Researcher: The target is acyl-CoA thioesterase: MSEDAKPVSASRLVLAQEMTPQDANPAGNVHGGNIMKLADSAAGVVSIRHSGRNCVTAAVDHFEFHAPVYVGNLVTLYASLNYVGRTSMEVGVRVEAEDPRTGKKTHTNSSYILMVALDDDGRPVEVPRLILETEEDRRRNEKARQRAIARRERKVRGTPDANPGTR

The starting binder is: MRYLERALDRVFSFALERSGGELSPAAQARQRRRMFRALYADGATDEAEIRRRMRNIGRALLQAVFGPDDRIDEIIDRLERAAR

Folding the sequences together gives this model.
């Protein structure tokens, strides 16, 4: 059995924080940048849990806000691995805002954050494989694979000769 | 040695911009902490060693986004020069 494989559930993180006036403009609308900060932090934790290594953010895809977030909302971030390459990991982060007085929850955004595991010399290091346990895990994994392909296709069109046998 | 931090920050900004992504300044600050922790791992103080690490991390970022490409070292060279 390979110790180099871990399930999605082993690194999953739920992070929750009440939004305060410090997080918002004077009108009470929370700055999206504060949500982005929490999402990047959550992705860091998930990737470190999986790899056991220091991890750095290499790319962010699809970080759009679908609904406003207000002071007093409870913001919950659901972060889990969608896809694992050899040294890289895509963390999906779903963000919900809840008005705790009413219990009304709204999906505010999702983001897909590409993390790379590093050794002490700053070189990329292999990470454990990802075990897909549920149909939702498999669905998210397939979508993440498509995002990785699209990213690589962009690189091929915009850069000089890549070795056609790689990736 | 601050130029090596600037160089790495420029590499990260380049990778983020070319991938079409965006991070808020606060999120970028957290990413900088992780990158600089890697840069100074084990209490490194030797400039040549820190420079090697800057280039290693820069390569890791660009390769994760773009895949292997022999122009990656050229890009890092340009961004390092701009940071000096």

Modeller: All structures and binding outcomes here are computed, not measured.

Researcher: For the first trial, assess whether A26S+R53S damages binding to the target.

Modeller: It does; predicted binding suffers greatly, so the starting binder remains the current lead. In helix 2, S26 only grazes target K37, where alanine nestled. In helix 3, S53 loses arginine's hydrogen bond to the target's D120 backbone and scarcely reaches D121. That acidic loop may prefer a longer side chain.

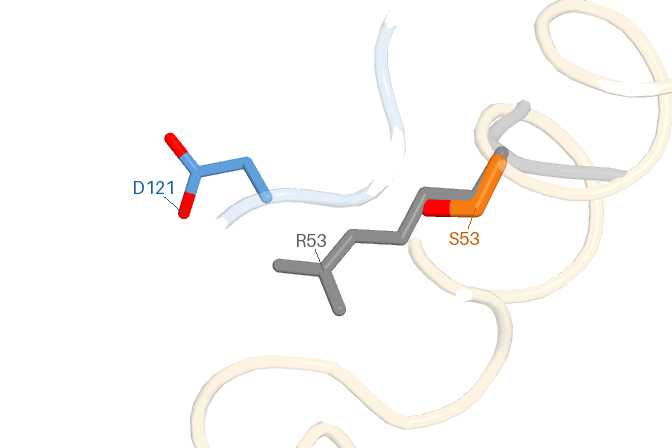
R53S near target D121, with the old binder overlaid on the new pose: old side chain gray, new orange, target residues blue. Each close-up shows one of several predicted models, with close polar atoms joined by dashes; the discussion ignores those that don't recur across predictions.

Researcher: Explain what L16E+F66A does to binding.

Modeller: It severely impairs predicted binding, leaving no reliable bound structure. L16, in helix 1, lay against target V60, and F66, in helix 3, against K155. Adding charge at one site and removing a ring at the other plausibly weakens both nonpolar contacts.

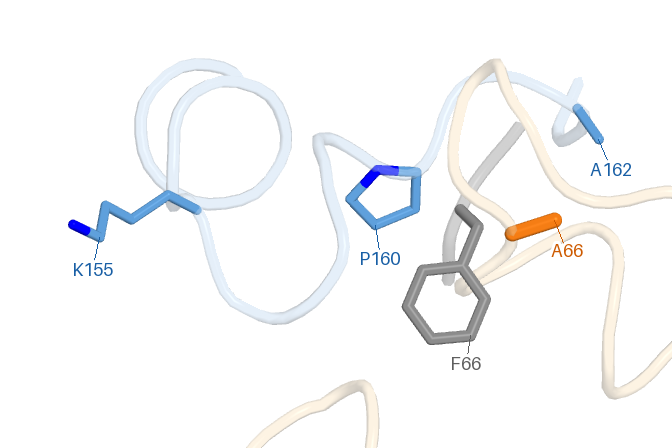
F66A with target K155, P160 and A162.

Researcher: True or false: with R18E+Q31H+R34I, the binder no longer binds as well as the current lead.

Modeller: True, it is predicted to bind less well. In helix 2, H31 adds hydrogen bonds to target D40 and T57, but I34 trades arginine's D40 salt bridge and T57 hydrogen bond for contact with V56. E18 loses a faint touch on target R154. The new bonds apparently don't cover the losses.

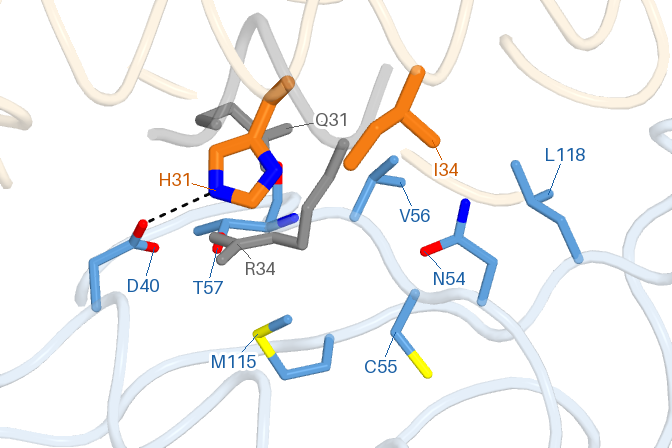
Q31H+R34I near target D40, V56 and T57.

Researcher: Is A41R+L61I+D73E harmful or helpful?

Modeller: Helpful, the predictions say, and this becomes the current lead. In a binder loop, R41 forms a salt bridge with target D120, which alanine hardly reached. In helix 3, I61 keeps leucine's contact with target A58 and adds V56. Position 73 stays off the interface. Charge pairing and a snugger nonpolar fit could both contribute.

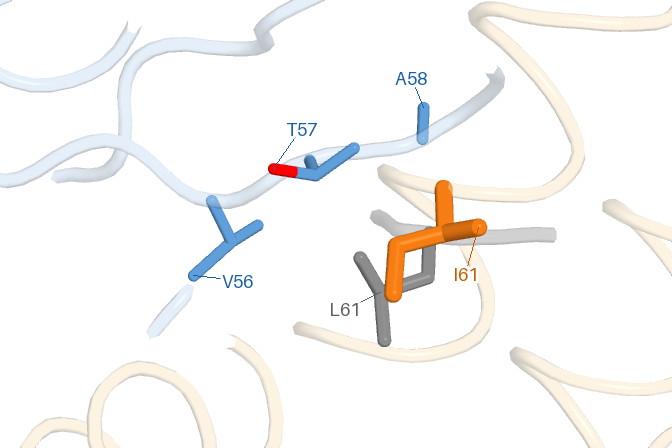
L61I beside target V56, T57 and A58.

Researcher: Assess whether G20L+R30N+A64G damages binding.

Modeller: It doesn't; predicted binding is stable, and the current lead stands. L20 gains backbone hydrogen bonds to target V60 and D61. N30 keeps arginine's bond to target S41 and adds D40, while G64 makes even less contact than alanine. Binder L16 leaves target V60, so gains and losses may cancel.

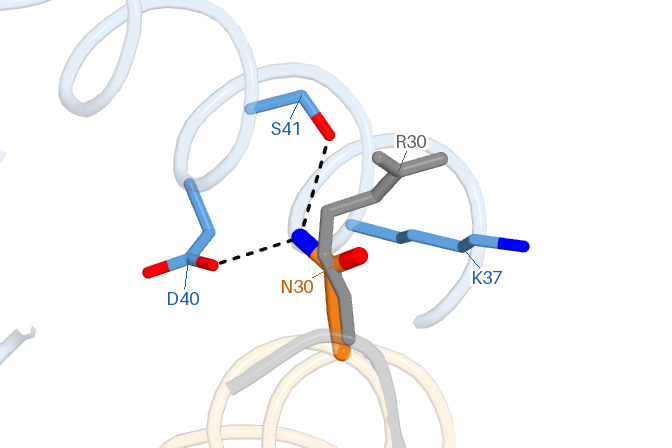
R30N with target K37, D40 and S41.

Researcher: Explain what F12M+A38S+R53H does.

Modeller: It leaves computed binding about unchanged and isn't kept. M12 loses phenylalanine's contacts with target T57 and A58, while S38 gains a hydrogen bond to N54. H53 rests against target D121 as arginine did, suggesting this contact doesn't require arginine.

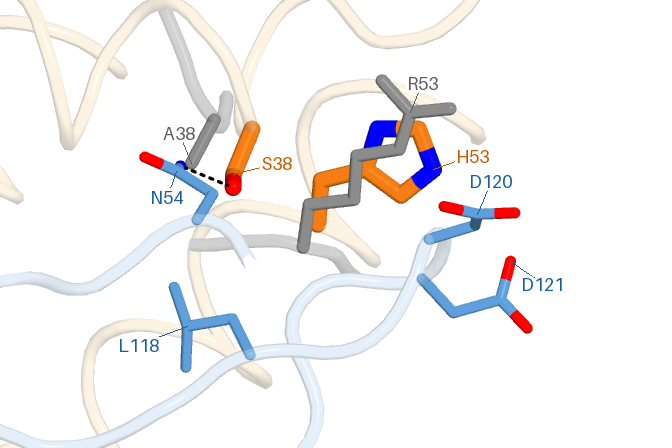
R53H+A38S near target N54, D120 and D121.

Researcher: True or false: with F12Y+E22L+R34E, the binder falls behind the current lead.

Modeller: True, predicted binding is weaker. E34 loses arginine's salt bridge and puts negative charge near target D40, a likely mismatch. Y12 keeps target A58 but loses T57, and position 22 remains marginal.

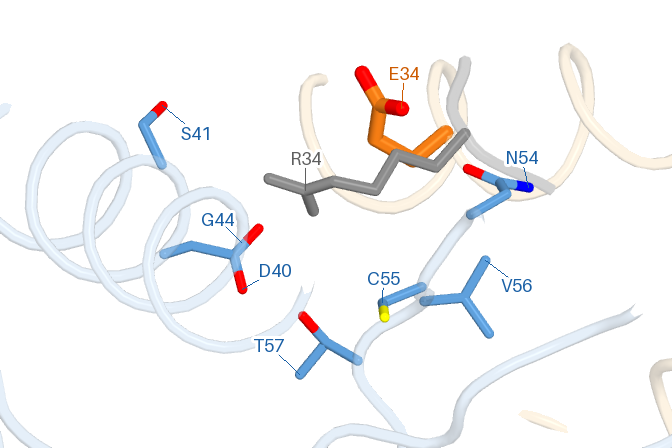
R34E near target D40, N54 and V56.

Researcher: Is L16I+A26S+F66K harmful or helpful?

Modeller: Harmful, in the predictions. I16 shifts from target V60 to A59, and S26 loosens contact with K37. K66 gives up the ring's contacts with target K155 and V156; a positive side chain probably suits this basic stretch poorly.

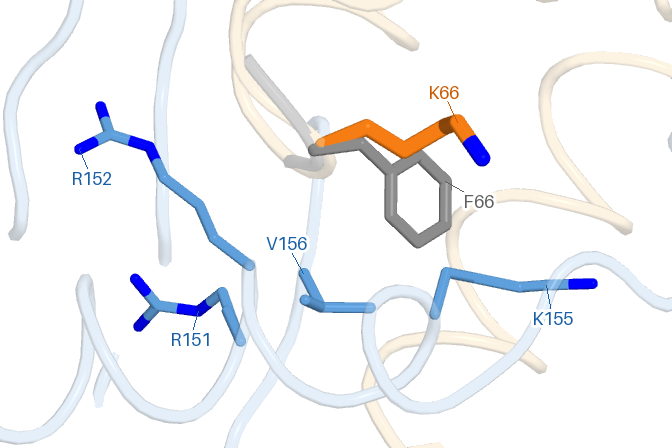
F66K with target R151, R152, K155 and V156.

Researcher: Assess whether R30T+Q31H damages binding.

Modeller: It doesn't; predicted binding improves, making this the current lead. T30 gives up arginine's hydrogen bond to target S41 and only brushes the surface. H31 lies against target T57 without glutamine's hydrogen bonds. These contacts don't explain the gain, and neither replacement can claim it alone.

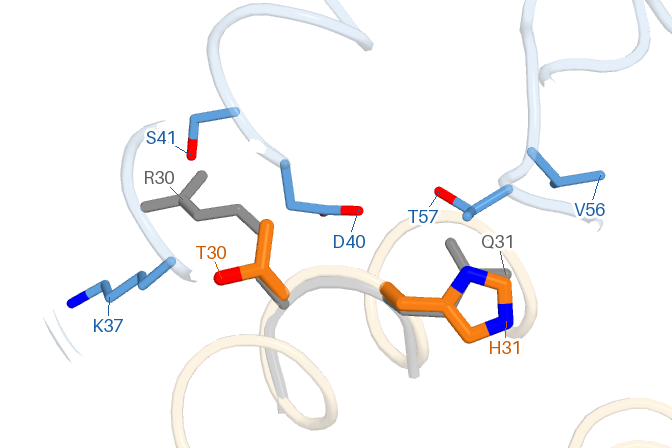
Q31H+R30T near target D40, S41 and T57.

Researcher: Explain what F14R+N56G+A64E does.

Modeller: It sharply impairs predicted binding, with no dependable complex. F14 covered target V156 and P160, while N56 hydrogen-bonded to the D121 backbone and touched G122 and R123. A64 sat near target A58, L114 and V116, nonpolar surroundings that probably disfavor glutamate. Any of the three could be responsible.

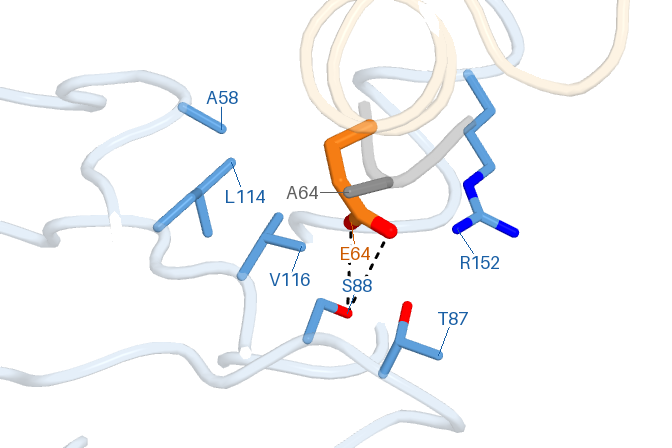
A64E near target A58, L114 and V116.

Researcher: True or false: with R18E+R34I, the binder no longer matches the current lead.

Modeller: True, it is expected to bind far less well. I34 again exchanges the salt bridge to target D40 for contact with V56. E18 retains only a slight touch on target R154, and binder F12 and S24 lose interactions too. The cost may extend beyond the salt bridge.

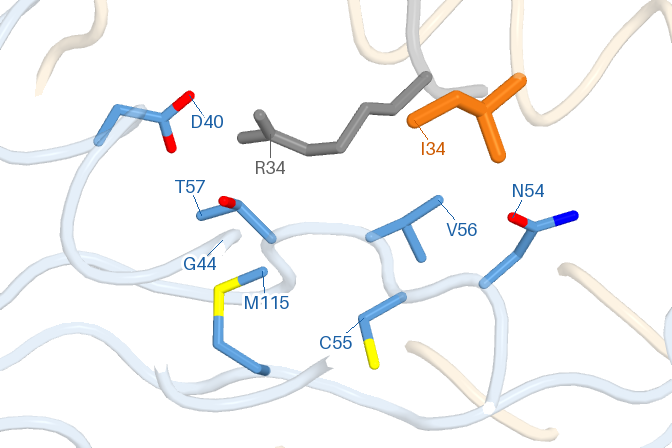
R34I near target D40 and V56.

Researcher: Is A26V+T30I+G67P harmful or helpful?

Modeller: Very harmful, as modelled. V26 moves from target K37 to G33 and M36, I30 presses against M36 and D40, and P67 reaches K155. Meanwhile binder L23 loses target V60, and S24 loses G33. Extra bulk in helix 2 may displace the preceding loop.

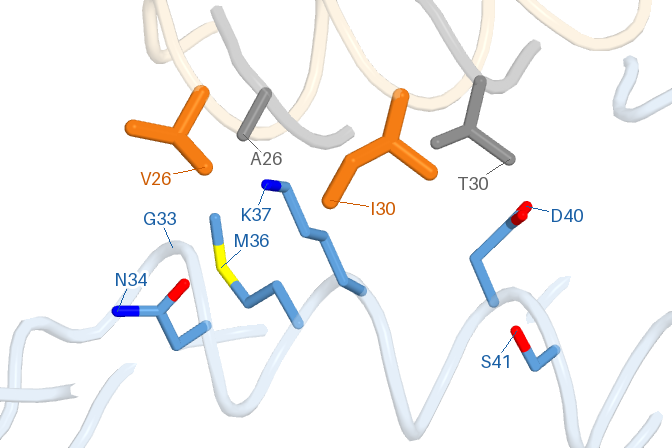
T30I+A26V near target G33, M36, K37 and D40.

Researcher: Assess whether R34I+A38I damages binding.

Modeller: It doesn't; predicted binding holds about level, and the current lead stays. I34 again swaps target D40 for V56, but I38 now sits against L118 and D121, where alanine made little contact. The added nonpolar surface may compensate, so the salt bridge appears replaceable in some settings.

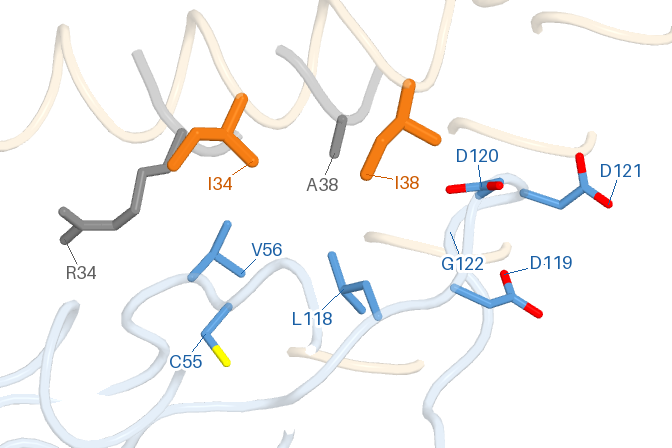
R34I+A38I near target V56, L118 and D121.

Researcher: Explain what S24Y+T30Q+I57N does.

Modeller: It greatly impairs predicted binding, and no convincing complex emerges. S24 hydrogen-bonded to the target's G33 backbone, where tyrosine may be too large. I57 lay against target L118 and G122, a fit that polar asparagine probably weakens. T30 made little contact, and glutamine's share is unclear.

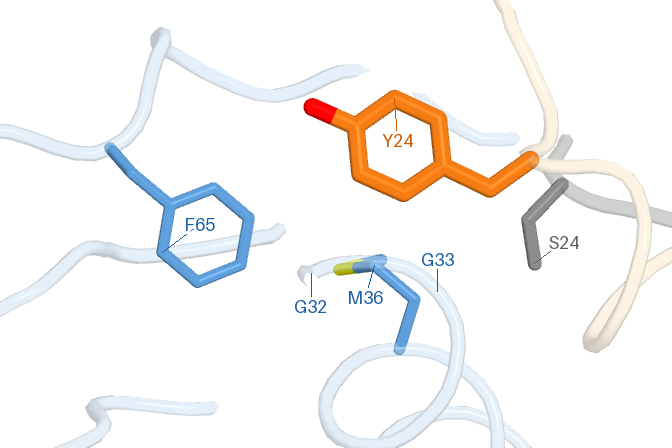
S24Y near target G32, G33 and M36.

Researcher: True or false: with I50V+I61L, the binder binds less well than the current lead.

Modeller: True, and the predicted drop is large. L61 touches target V56 and A58 just as isoleucine did, and position 50 has no stable target contact either way. The contacts don't explain this result.

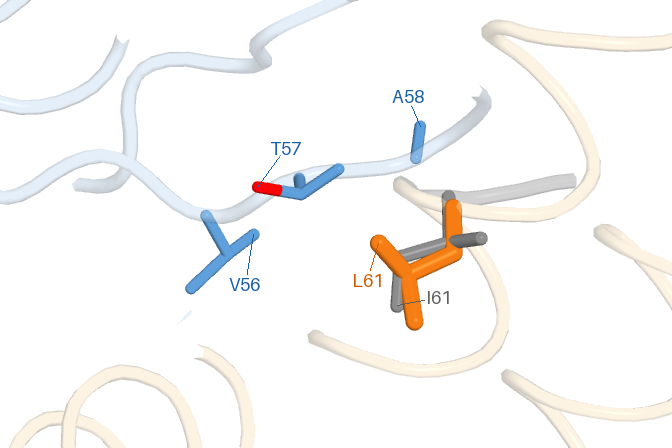
I61L beside target V56, T57 and A58.

Researcher: Is I61Q+R78F harmful or helpful?

Modeller: Harmful, by prediction. Q61 keeps target V56 and A58 and adds a hydrogen bond to the T57 backbone. In helix 4, F78 settles against target P160 and A162, where arginine hardly made contact. Placing an amide on a nonpolar patch may cost more than these additions return.

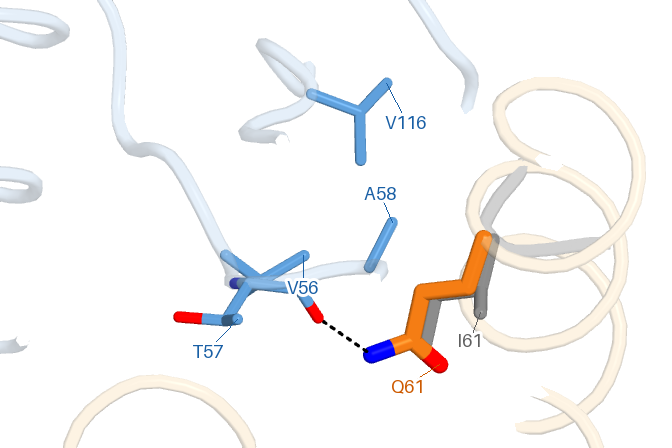
I61Q near target V56, T57, A58 and V116.

Researcher: Assess whether R18G+L23F+N56Q damages binding.

Modeller: It does; predicted binding suffers badly. G18 gains a backbone hydrogen bond to target R154, and F23 adds M36 and D40 to leucine's V60 contact. However, Q56 loses asparagine's bond to the target's D121 backbone and its G122 contact, keeping only R123. The longer amide may fit that loop poorly.

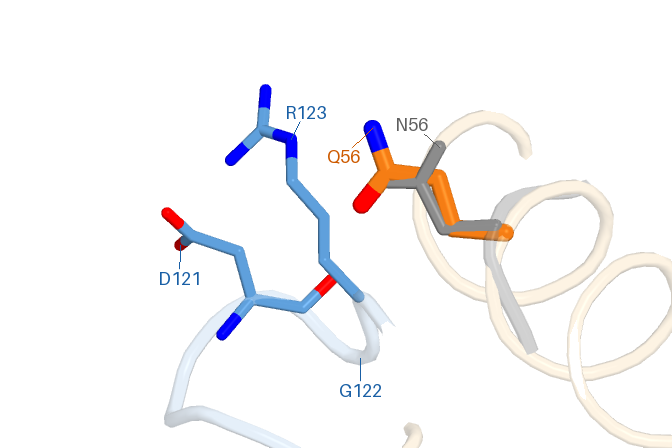
N56Q with target D121, G122 and R123.

Researcher: Which design is best overall?

Modeller: The current lead, carrying R30T+Q31H+A41R+L61I+D73E. It is predicted to bind far better than the start, with a confidently modelled interface.

Its sequence is: MRYLERALDRVFSFALERSGGELSPAAQATHRRRMFRALYRDGATDEAEIRRRMRNIGRAILQAVFGPDDRIEEIIDRLERAAR

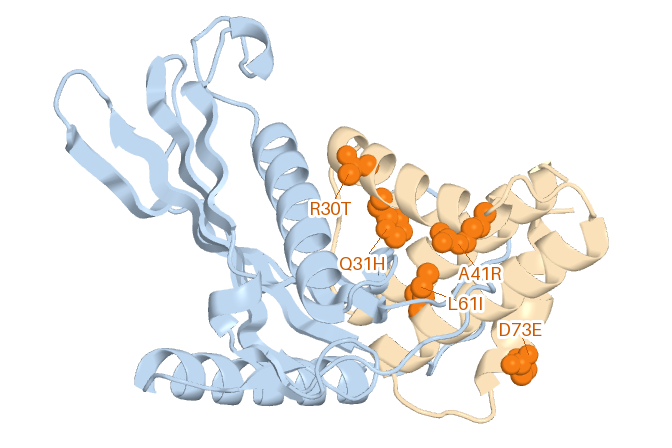
The final complex, with the target pale blue, the binder pale orange and side chains that differ from the start as orange spheres.

Researcher: What does this target want from a binder?

Modeller: The predictions favor nonpolar side chains along the target's V56–V60 strand, especially binder L16 and I61, with I57 against target L118. They favor aromatic F14 and F66 around target K155, V156 and P160.

Among polar contacts, they favor binder R41 paired with target D120, and R34 with D40, although I34 is tolerated alongside I38. Short S24 and N56 suit the target backbone at G33 and D121. Small A26 and T30, together with H31, suit the binder's helix 2.

They disfavor added charge at binder positions 14, 16, 64 and 66, glutamate at 18 or 34, extra bulk at 24 and 26, and polar amides at 57 and 61. Because the replacements came in groups, these single-position preferences remain inferences.